# Substitutions in a minibinder against CwlJ

The binder covers a mixed surface on CwlJ, a cell wall hydrolase from Bacillus subtilis: a basic patch, a loop bearing aromatic side chains, a short strand and a stretch containing glutamates.

Target sequence: MAVVRATSADVDLMARLLRAEAEGEGKQGMLLVGNVGINRLRANCSDFKGLRTIRQMIYQPHAFEAVTHGYFYQRARDSERALARRSINGERRWPAKFSLWYFRPQGDCPAQWYNQPFVARFKSHCFYQPTAETCENVYNTF

Starting binder, 64 residues in two helices: SEEELEKLEEERFEFMDELSDILFKKYFKLSKKNPKKAEKFLEAQNKMLEKIHEAFEKVLKEFR

Co-folded model of the target and the binder:
């Protein structure tokens, strides 16, 4: 059952995001990216206040570099659409379970990202969750 | 086998999720009473979870 409103076009858009951001991280890495995106949309706090749709979440300025590159605009596979549906249905996975940010560093993951605590690394990505002061909703909406 | 490895990977993530739920409940409760102590607890629990995940990764590599 979907935890956010999603059209078939939204599923396709999400699938392209997962592929472009994390295809090289495998199925698990793509599910983690999807989890962060859905957290941003559902938590509606911090940098992500006011997001209402999957499209807004994906195209939010500076949220995902992938949307600036041609690879994002290529069609995703059925397998990536299936992963997008799992994320849209509210599937969560550590270390993205309560995370709102991730990025790919050149070295070790920093202990904080703009004063927000580090959760863990998965392959090339470092995941960061908010303090309860910054965003209580990510802990309450799930 | 390939199926056994995938099942073991899914079970590992399920275990990590269950453990993080337990630790999050403690973190969230503490954050209402003592935010500074809660932040230290969160940092420590995340380090522990990462070590557990790394241990699983070592085992899975040898199984492959």
């Amino acid at each position: 059952m979907a935890v956010v409103r999603a059209t078939s076009a939204d599923v396709d858009l999400m699938a392209r995001l997962l592929r472009a951001e994390a295809e090289g991280e495998g199925k698990q890495g793509m599910l983690l990216v999807g989890n962060v995106g859905i957290n941003r949309l559902r938590a509606n706090c911090s940098d992500f206040k006011g997001l209402r749709t999957i499209r807004q979440m994906i195209y939010q300025p500076h949220a995902f570099e992938a949307v600036t590159h041609g690879y994002f605009y290529q069609r995703a596979r059925d397998s990536e659409r299936a992963l997008a549906r799992r994320s849209i249905n509210g599937e969560r996975r550590w270390p993205a379970k309560f995370s709102l940010w991730y990025f790919r560093p050149q070295g070790d993951c920093p202990a904080q990202w703009y004063n927000q605590p580090f959760v863990a690394r998965f392959k090339s990505h470092c995941f960061y969750q908010p303090t309860a002061e910054t965003c209580e909703n990510v802990y309450n909406t799930f | 086998s390939e199926e056994e490895l995938e099942k073991l990977e899914e079970e590992r993530f399920e275990f990590m999720d269950e453990l993080s739920d337990i630790l999050f409940k403690k973190y969230f409760k503490l954050s209402k009473k003592n935010p500074k102590k809660a932040e230290k607890f969160l940092e420590a629990q995340n380090k522990m979870l990462e070590k557990i995940h790394e241990a699983f990764e070592k085992v899975l590599k040898e199984f492959r």

Every structure here is a prediction, and every binding outcome is inferred from those structures, not measured. Each design is compared with the parent sequence, meaning the best so far, and its substitutions are carried forward only where stated.

## M16L + L49Y

What happens when both binder residues change beside target Trp94?

Result: Computed binding goes down sharply. Met16 and Leu49 both rest against Trp94 in the parent sequence. The new binder cannot be placed reliably, so its contacts are unknown and neither substitution can be singled out.

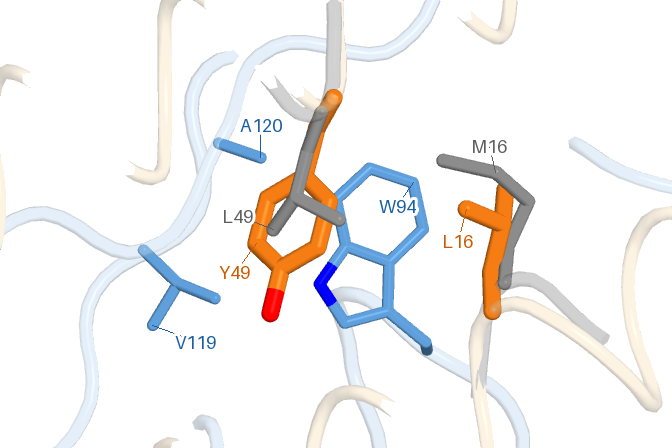
L49Y and M16L near target Trp94, Val119 and Ala120, with the old binder laid onto the new pose (old side chains gray, new orange, target blue). Here and below, any dashes link polar atoms that lie close in one sampled model; the description keeps to bonds found in a majority of the models.

## F13Y + E50V

What does a hydroxyl at binder position 13 do, together with valine at 50?

Result: Predicted binding is about the same. Tyr13 still meets target Gln28. Val50 keeps target Ala120 and trades a hydrogen bond to the Arg121 backbone for contact with Trp94. Elsewhere, salt bridges to target Lys27 disappear, so gains and losses may cancel.

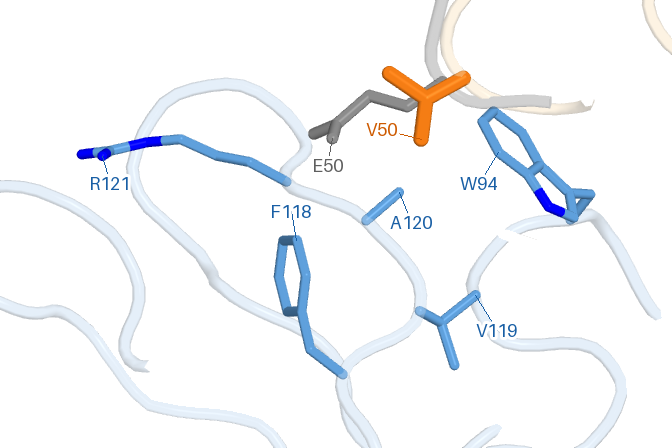
E50V beside target Trp94, Ala120 and Arg121.

## E39Y

How does tyrosine compare with glutamate in the binder's second helix?

Result: This design is a better predicted binder, and E39Y is carried forward. Glu39 touches target Thr131 but lies near the similarly charged Glu133. Tyr39 keeps Thr131, lies against target Pro117 and hydrogen bonds to Gln112. Both the new contacts and relief of repulsion plausibly help.

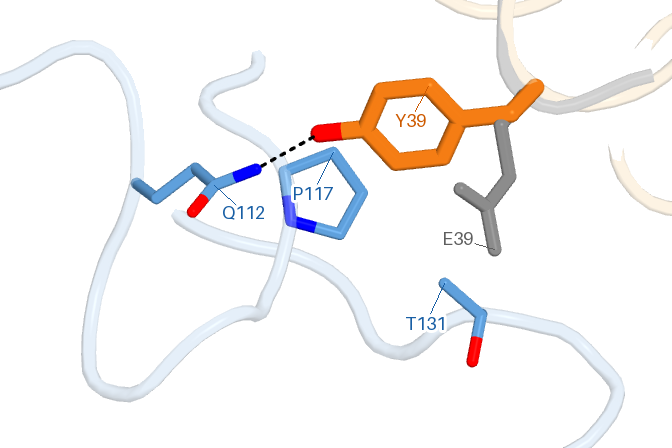
E39Y with target Gln112, Pro117 and Thr131.

## F13W + F28H

What if two phenylalanines in the binder's first helix become other rings?

Result: Computed binding holds roughly level. Trp13 adds target Trp94 and Phe122 to the existing Gln28 and Arg93 contacts. His28 hydrogen bonds to target Glu136 and keeps Tyr139, but gives up Ala132 and Asn140, perhaps offsetting any gain.

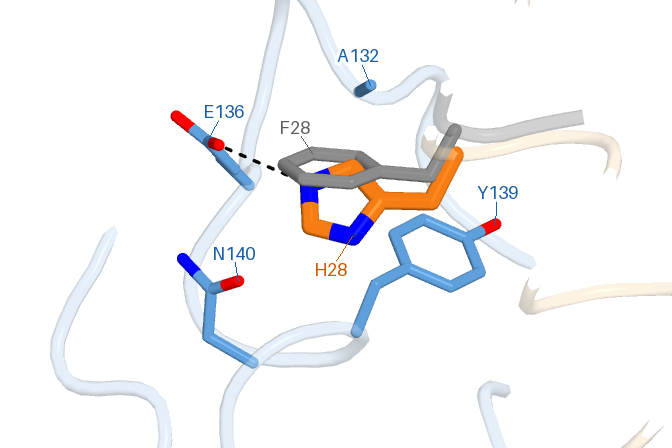
F28H among target Ala132, Glu136, Tyr139 and Asn140.

## M16V + F24L

What follows from shrinking binder residues 16 and 24?

Result: There is little change in predicted binding. Val16 still reaches target Trp94, while Leu24 keeps target Phe98 but loses Gln129 and Tyr139. The full bulk of the original pair seems dispensable.

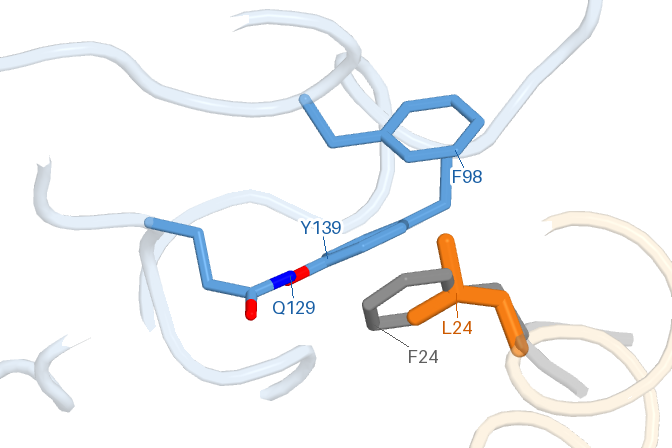
F24L with target Phe98, Gln129 and Tyr139.

## S31F + N46L

How does the binder respond when two polar residues turn hydrophobic?

Result: The pair is predicted to weaken binding greatly. In the parent sequence, Ser31 only grazes target Ala132 and Glu133, while Asn46 hydrogen bonds to target Gln129 and the Phe118 backbone. A leucine side chain cannot make those bonds, which may matter, but no trustworthy model of this complex emerges to confirm it.

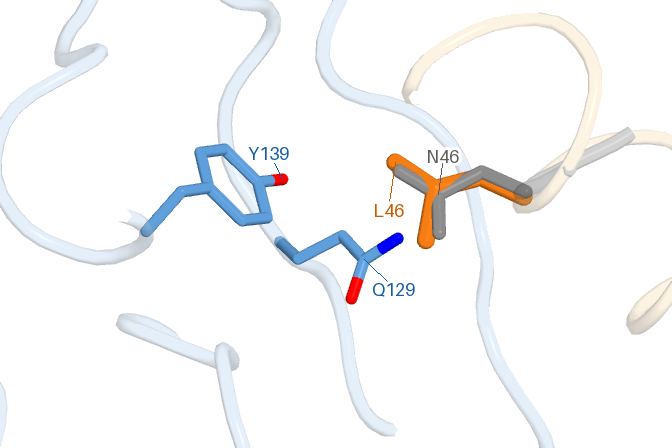
N46L near target Gln129 and Tyr139, with the old binder overlaid on the new pose.

## F24I + H53F

What if the binder gives up phenylalanine at 24 and acquires it at 53?

Result: Computed binding goes up substantially, and both substitutions join the parent sequence. Ile24 retains target Phe98 and Tyr139 but leaves Gln129. Phe53 keeps histidine's contact with target Trp94 and adds Phe122. A nonpolar ring may suit these aromatic neighbours better, although neither substitution is tested alone.

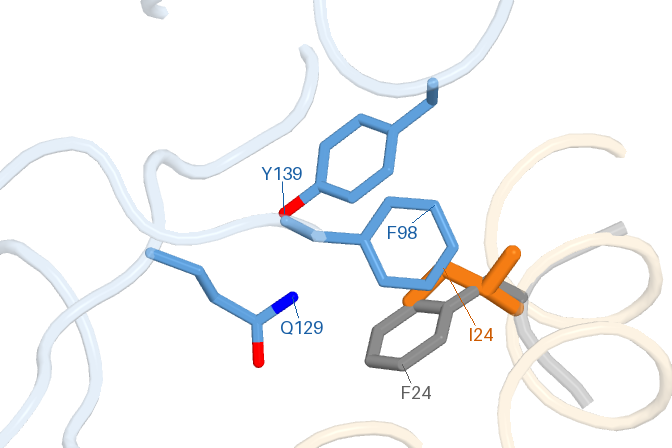
F24I beside target Phe98, Gln129 and Tyr139.

## E10Y + F13Y

How do two binder tyrosines fare beside the basic patch?

Result: This is a poorer predicted binder. Glu10 forms salt bridges with target Lys27 and Arg93 and a hydrogen bond with Gln28, whereas Tyr10 merely brushes Arg93. Tyr13 keeps target Gln28 and Phe122 but loses Arg93. The missing negative charge is a likely cause.

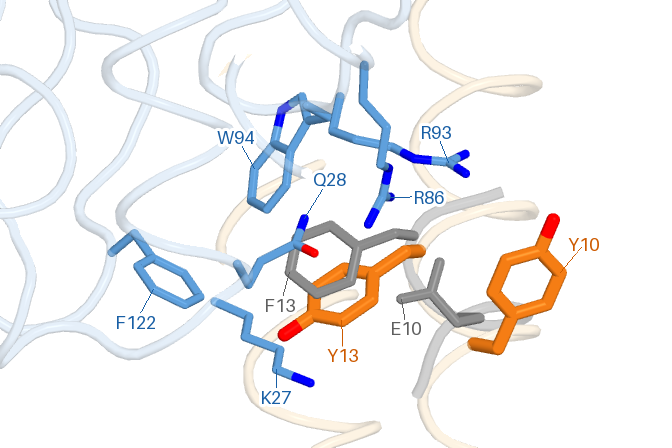
F13Y and E10Y with target Lys27, Gln28, Arg93 and Phe122.

## Y27V + L49Y

What comes of a smaller binder residue at 27 and a larger one at 49?

Result: Predicted binding falls steeply. Tyr27 lies against target Ala132 and Tyr139 and hydrogen bonds to the Ala132 backbone, while Val27 makes no lasting contact. Tyr49 meets target Trp94 as leucine does. Losing Tyr27 may explain the fall, but L49Y also appears in the first design and could contribute.

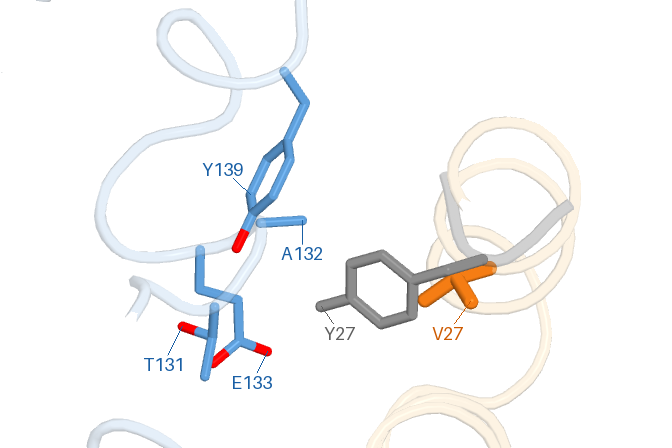
Y27V near target Ala132 and Tyr139.

## I24V

Does one carbon fewer at binder position 24 matter?

Result: Computed binding is essentially unchanged. Val24 touches target Phe98 and Tyr139 just as Ile24 does, suggesting that a small hydrophobic side chain suffices.

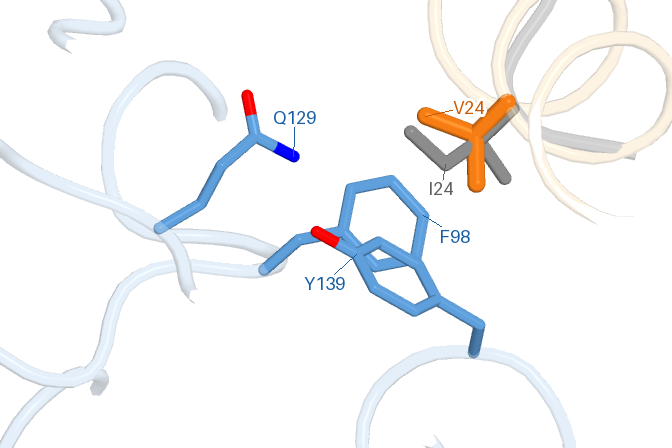
I24V with target Phe98, Gln129 and Tyr139.

## D17T + E50R

What is the effect of replacing an acidic residue in each binder helix?

Result: The design is a slightly better predicted binder, and both substitutions are kept. Like aspartate, Thr17 touches target Arg93 and hydrogen bonds to the Trp94 backbone. Arg50 bonds to the target backbone at Phe118 and Val119 instead of Arg121. Binder Glu10 also gains a salt bridge to target Arg86, so the source of the small gain is uncertain.

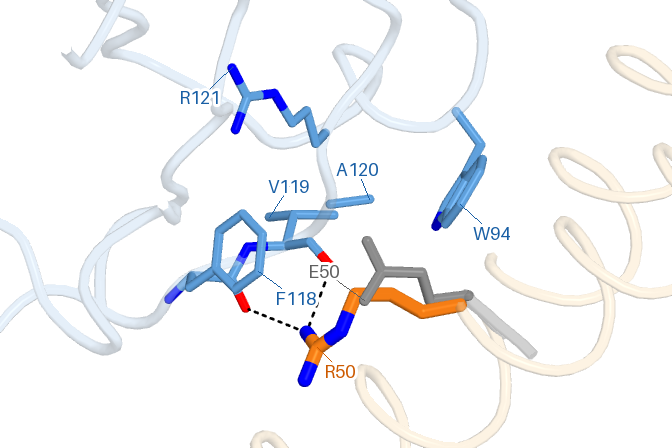
E50R along target Phe118, Val119, Ala120 and Arg121.

## K7R + S20Q

What do arginine at binder position 7 and glutamine at 20 bring?

Result: Predicted binding hardly moves. Neither residue at 7 engages the target consistently. Gln20 keeps serine's contact with target Trp94 and extends to Phe98, but binder Leu49 and Phe53 lose touch with target Trp94 and Phe122, respectively.

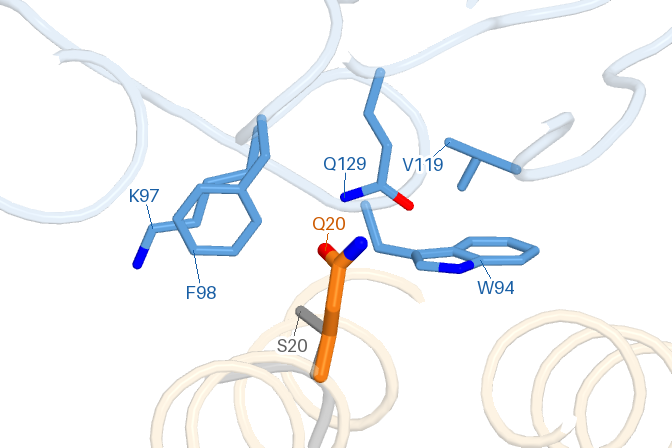
S20Q near target Trp94, Lys97 and Phe98.

## E9H + Y39N

How does the binder fare with histidine at 9 and asparagine at 39?

Result: Computed binding goes down. His9 only skims target Gln28, which Glu9 leans on. Asn39 keeps target Thr131 and hydrogen bonds to Glu133, but loses Gln112 and Pro117. This suggests that tyrosine offers more than the removal of a charge, though E9H may share responsibility.

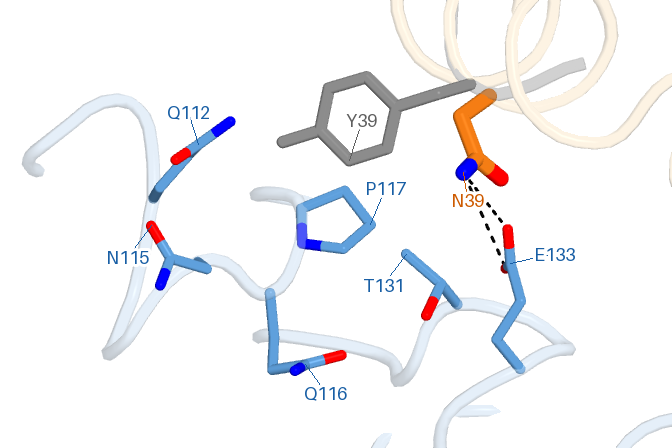
Y39N among target Gln112, Pro117, Thr131 and Glu133.

## N46Y

What happens when tyrosine replaces the binder's asparagine beside the target strand?

Result: The substitution is predicted to weaken binding severely. Tyr46 still bonds to the backbone of target Phe118, but loses the hydrogen bond to Gln129. The binder shifts, and its Glu10 parts from target Lys27, Gln28 and Arg86. The ring is probably too bulky for this polar site.

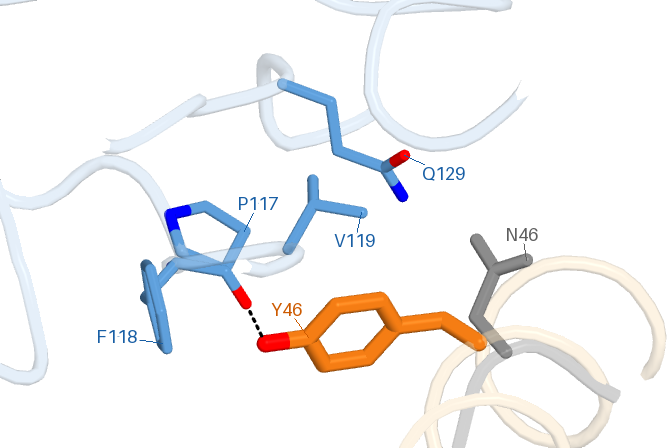
N46Y with target Phe118, Val119 and Gln129, the old binder laid onto the new pose.

## E10Q + S31W

What if binder position 10 becomes an amide and 31 a large ring?

Result: This is a far poorer predicted binder. Gln10 touches target Arg93 but lacks glutamate's salt bridges to Lys27, Arg86 and Arg93. Trp31 gains contacts around target Ala132 and Glu133, including a hydrogen bond to the latter. The lost charge is the likelier culprit, though bulk at 31 is never tested alone.

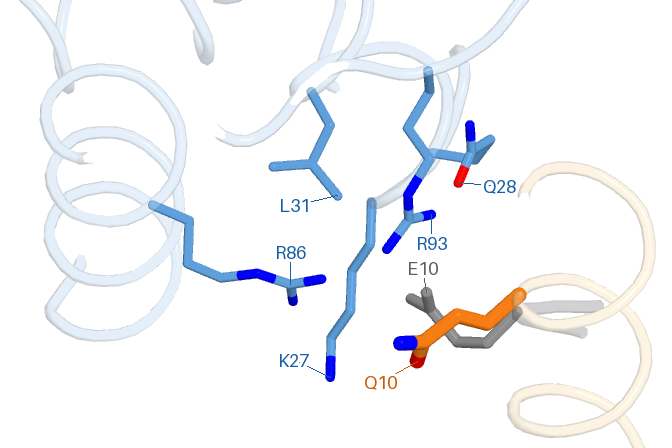
E10Q facing target Lys27, Gln28, Arg86 and Arg93.

## E10Y

What does tyrosine at binder position 10 do by itself?

Result: Computed binding goes down by a wide margin. Tyr10 rests on target Arg93, the salt bridges and the bond to Gln28 vanish, and the binder moves. With no accompanying substitution, this is the clearest sign that the basic patch favors a carboxylate.

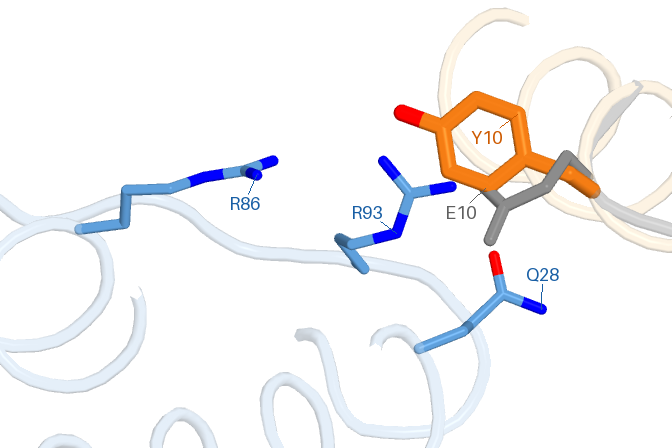
E10Y near target Gln28, Arg86 and Arg93, with the old binder superimposed on the new pose.

## M16W + N46Y

How do aromatic side chains at binder positions 16 and 46 behave together?

Result: Predicted binding is much weaker. Trp16 contacts target Trp94, as methionine does. Here Tyr46 keeps the hydrogen bond to target Gln129 but loses the one to Phe118. In neither design does tyrosine reproduce asparagine's bridge between them, which may explain both declines.

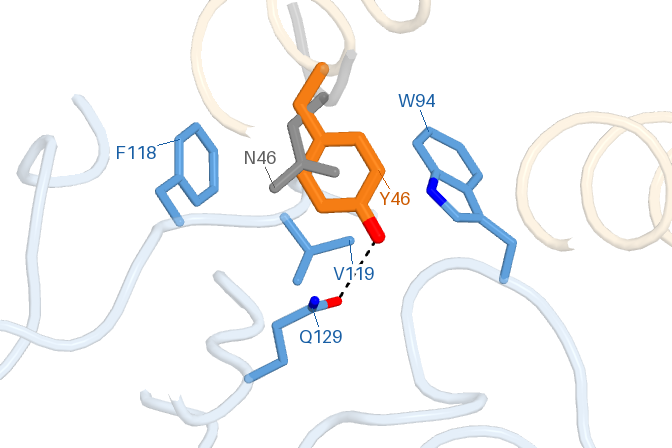
N46Y among target Trp94, Phe118, Val119 and Gln129.

## E39Y + F24I + H53F + D17T + E50R

The best design overall carries these substitutions. It is a far better predicted binder than the starting sequence, and its interface is modelled with confidence.

Final sequence: SEEELEKLEEERFEFMTELSDILIKKYFKLSKKNPKKAYKFLEAQNKMLRKIFEAFEKVLKEFR

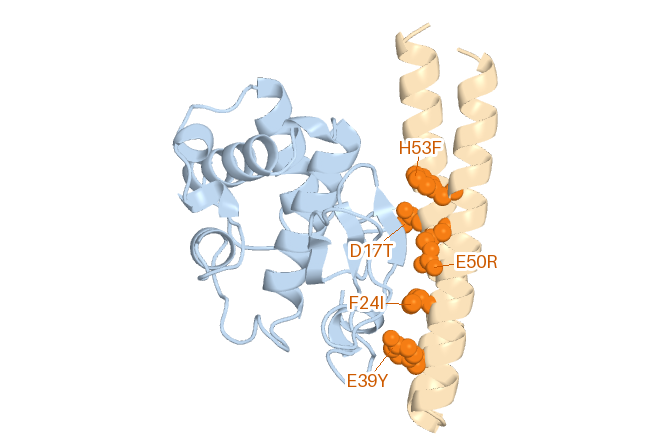
The final complex, with the target pale blue, the binder pale orange and side chains that differ from the start as orange spheres.

## What CwlJ wants from a binder

The predictions favor glutamate at binder position 10, facing target Lys27, Arg86 and Arg93, and a compact asparagine at 46, linking target Gln129 to the Phe118 backbone. At 39 they favor tyrosine, which reaches target Gln112 and Pro117 without placing a negative charge near Glu133.

Around target Trp94, the favored binder offers hydrophobic Met16, Leu49 and Phe53. Its Tyr27 meets target Ala132 and Tyr139, and its Arg50 bonds to the backbone at Phe118 and Val119. Evidence for these residues comes from paired substitutions and is less certain. Position 24, beside target Phe98, appears to accept hydrophobic side chains of several sizes.

The predictions argue against neutralizing Glu10 or putting a bulky residue at 46. More tentatively, they discourage shortening Tyr27 or Tyr39, tyrosine at 49 and large rings at 31.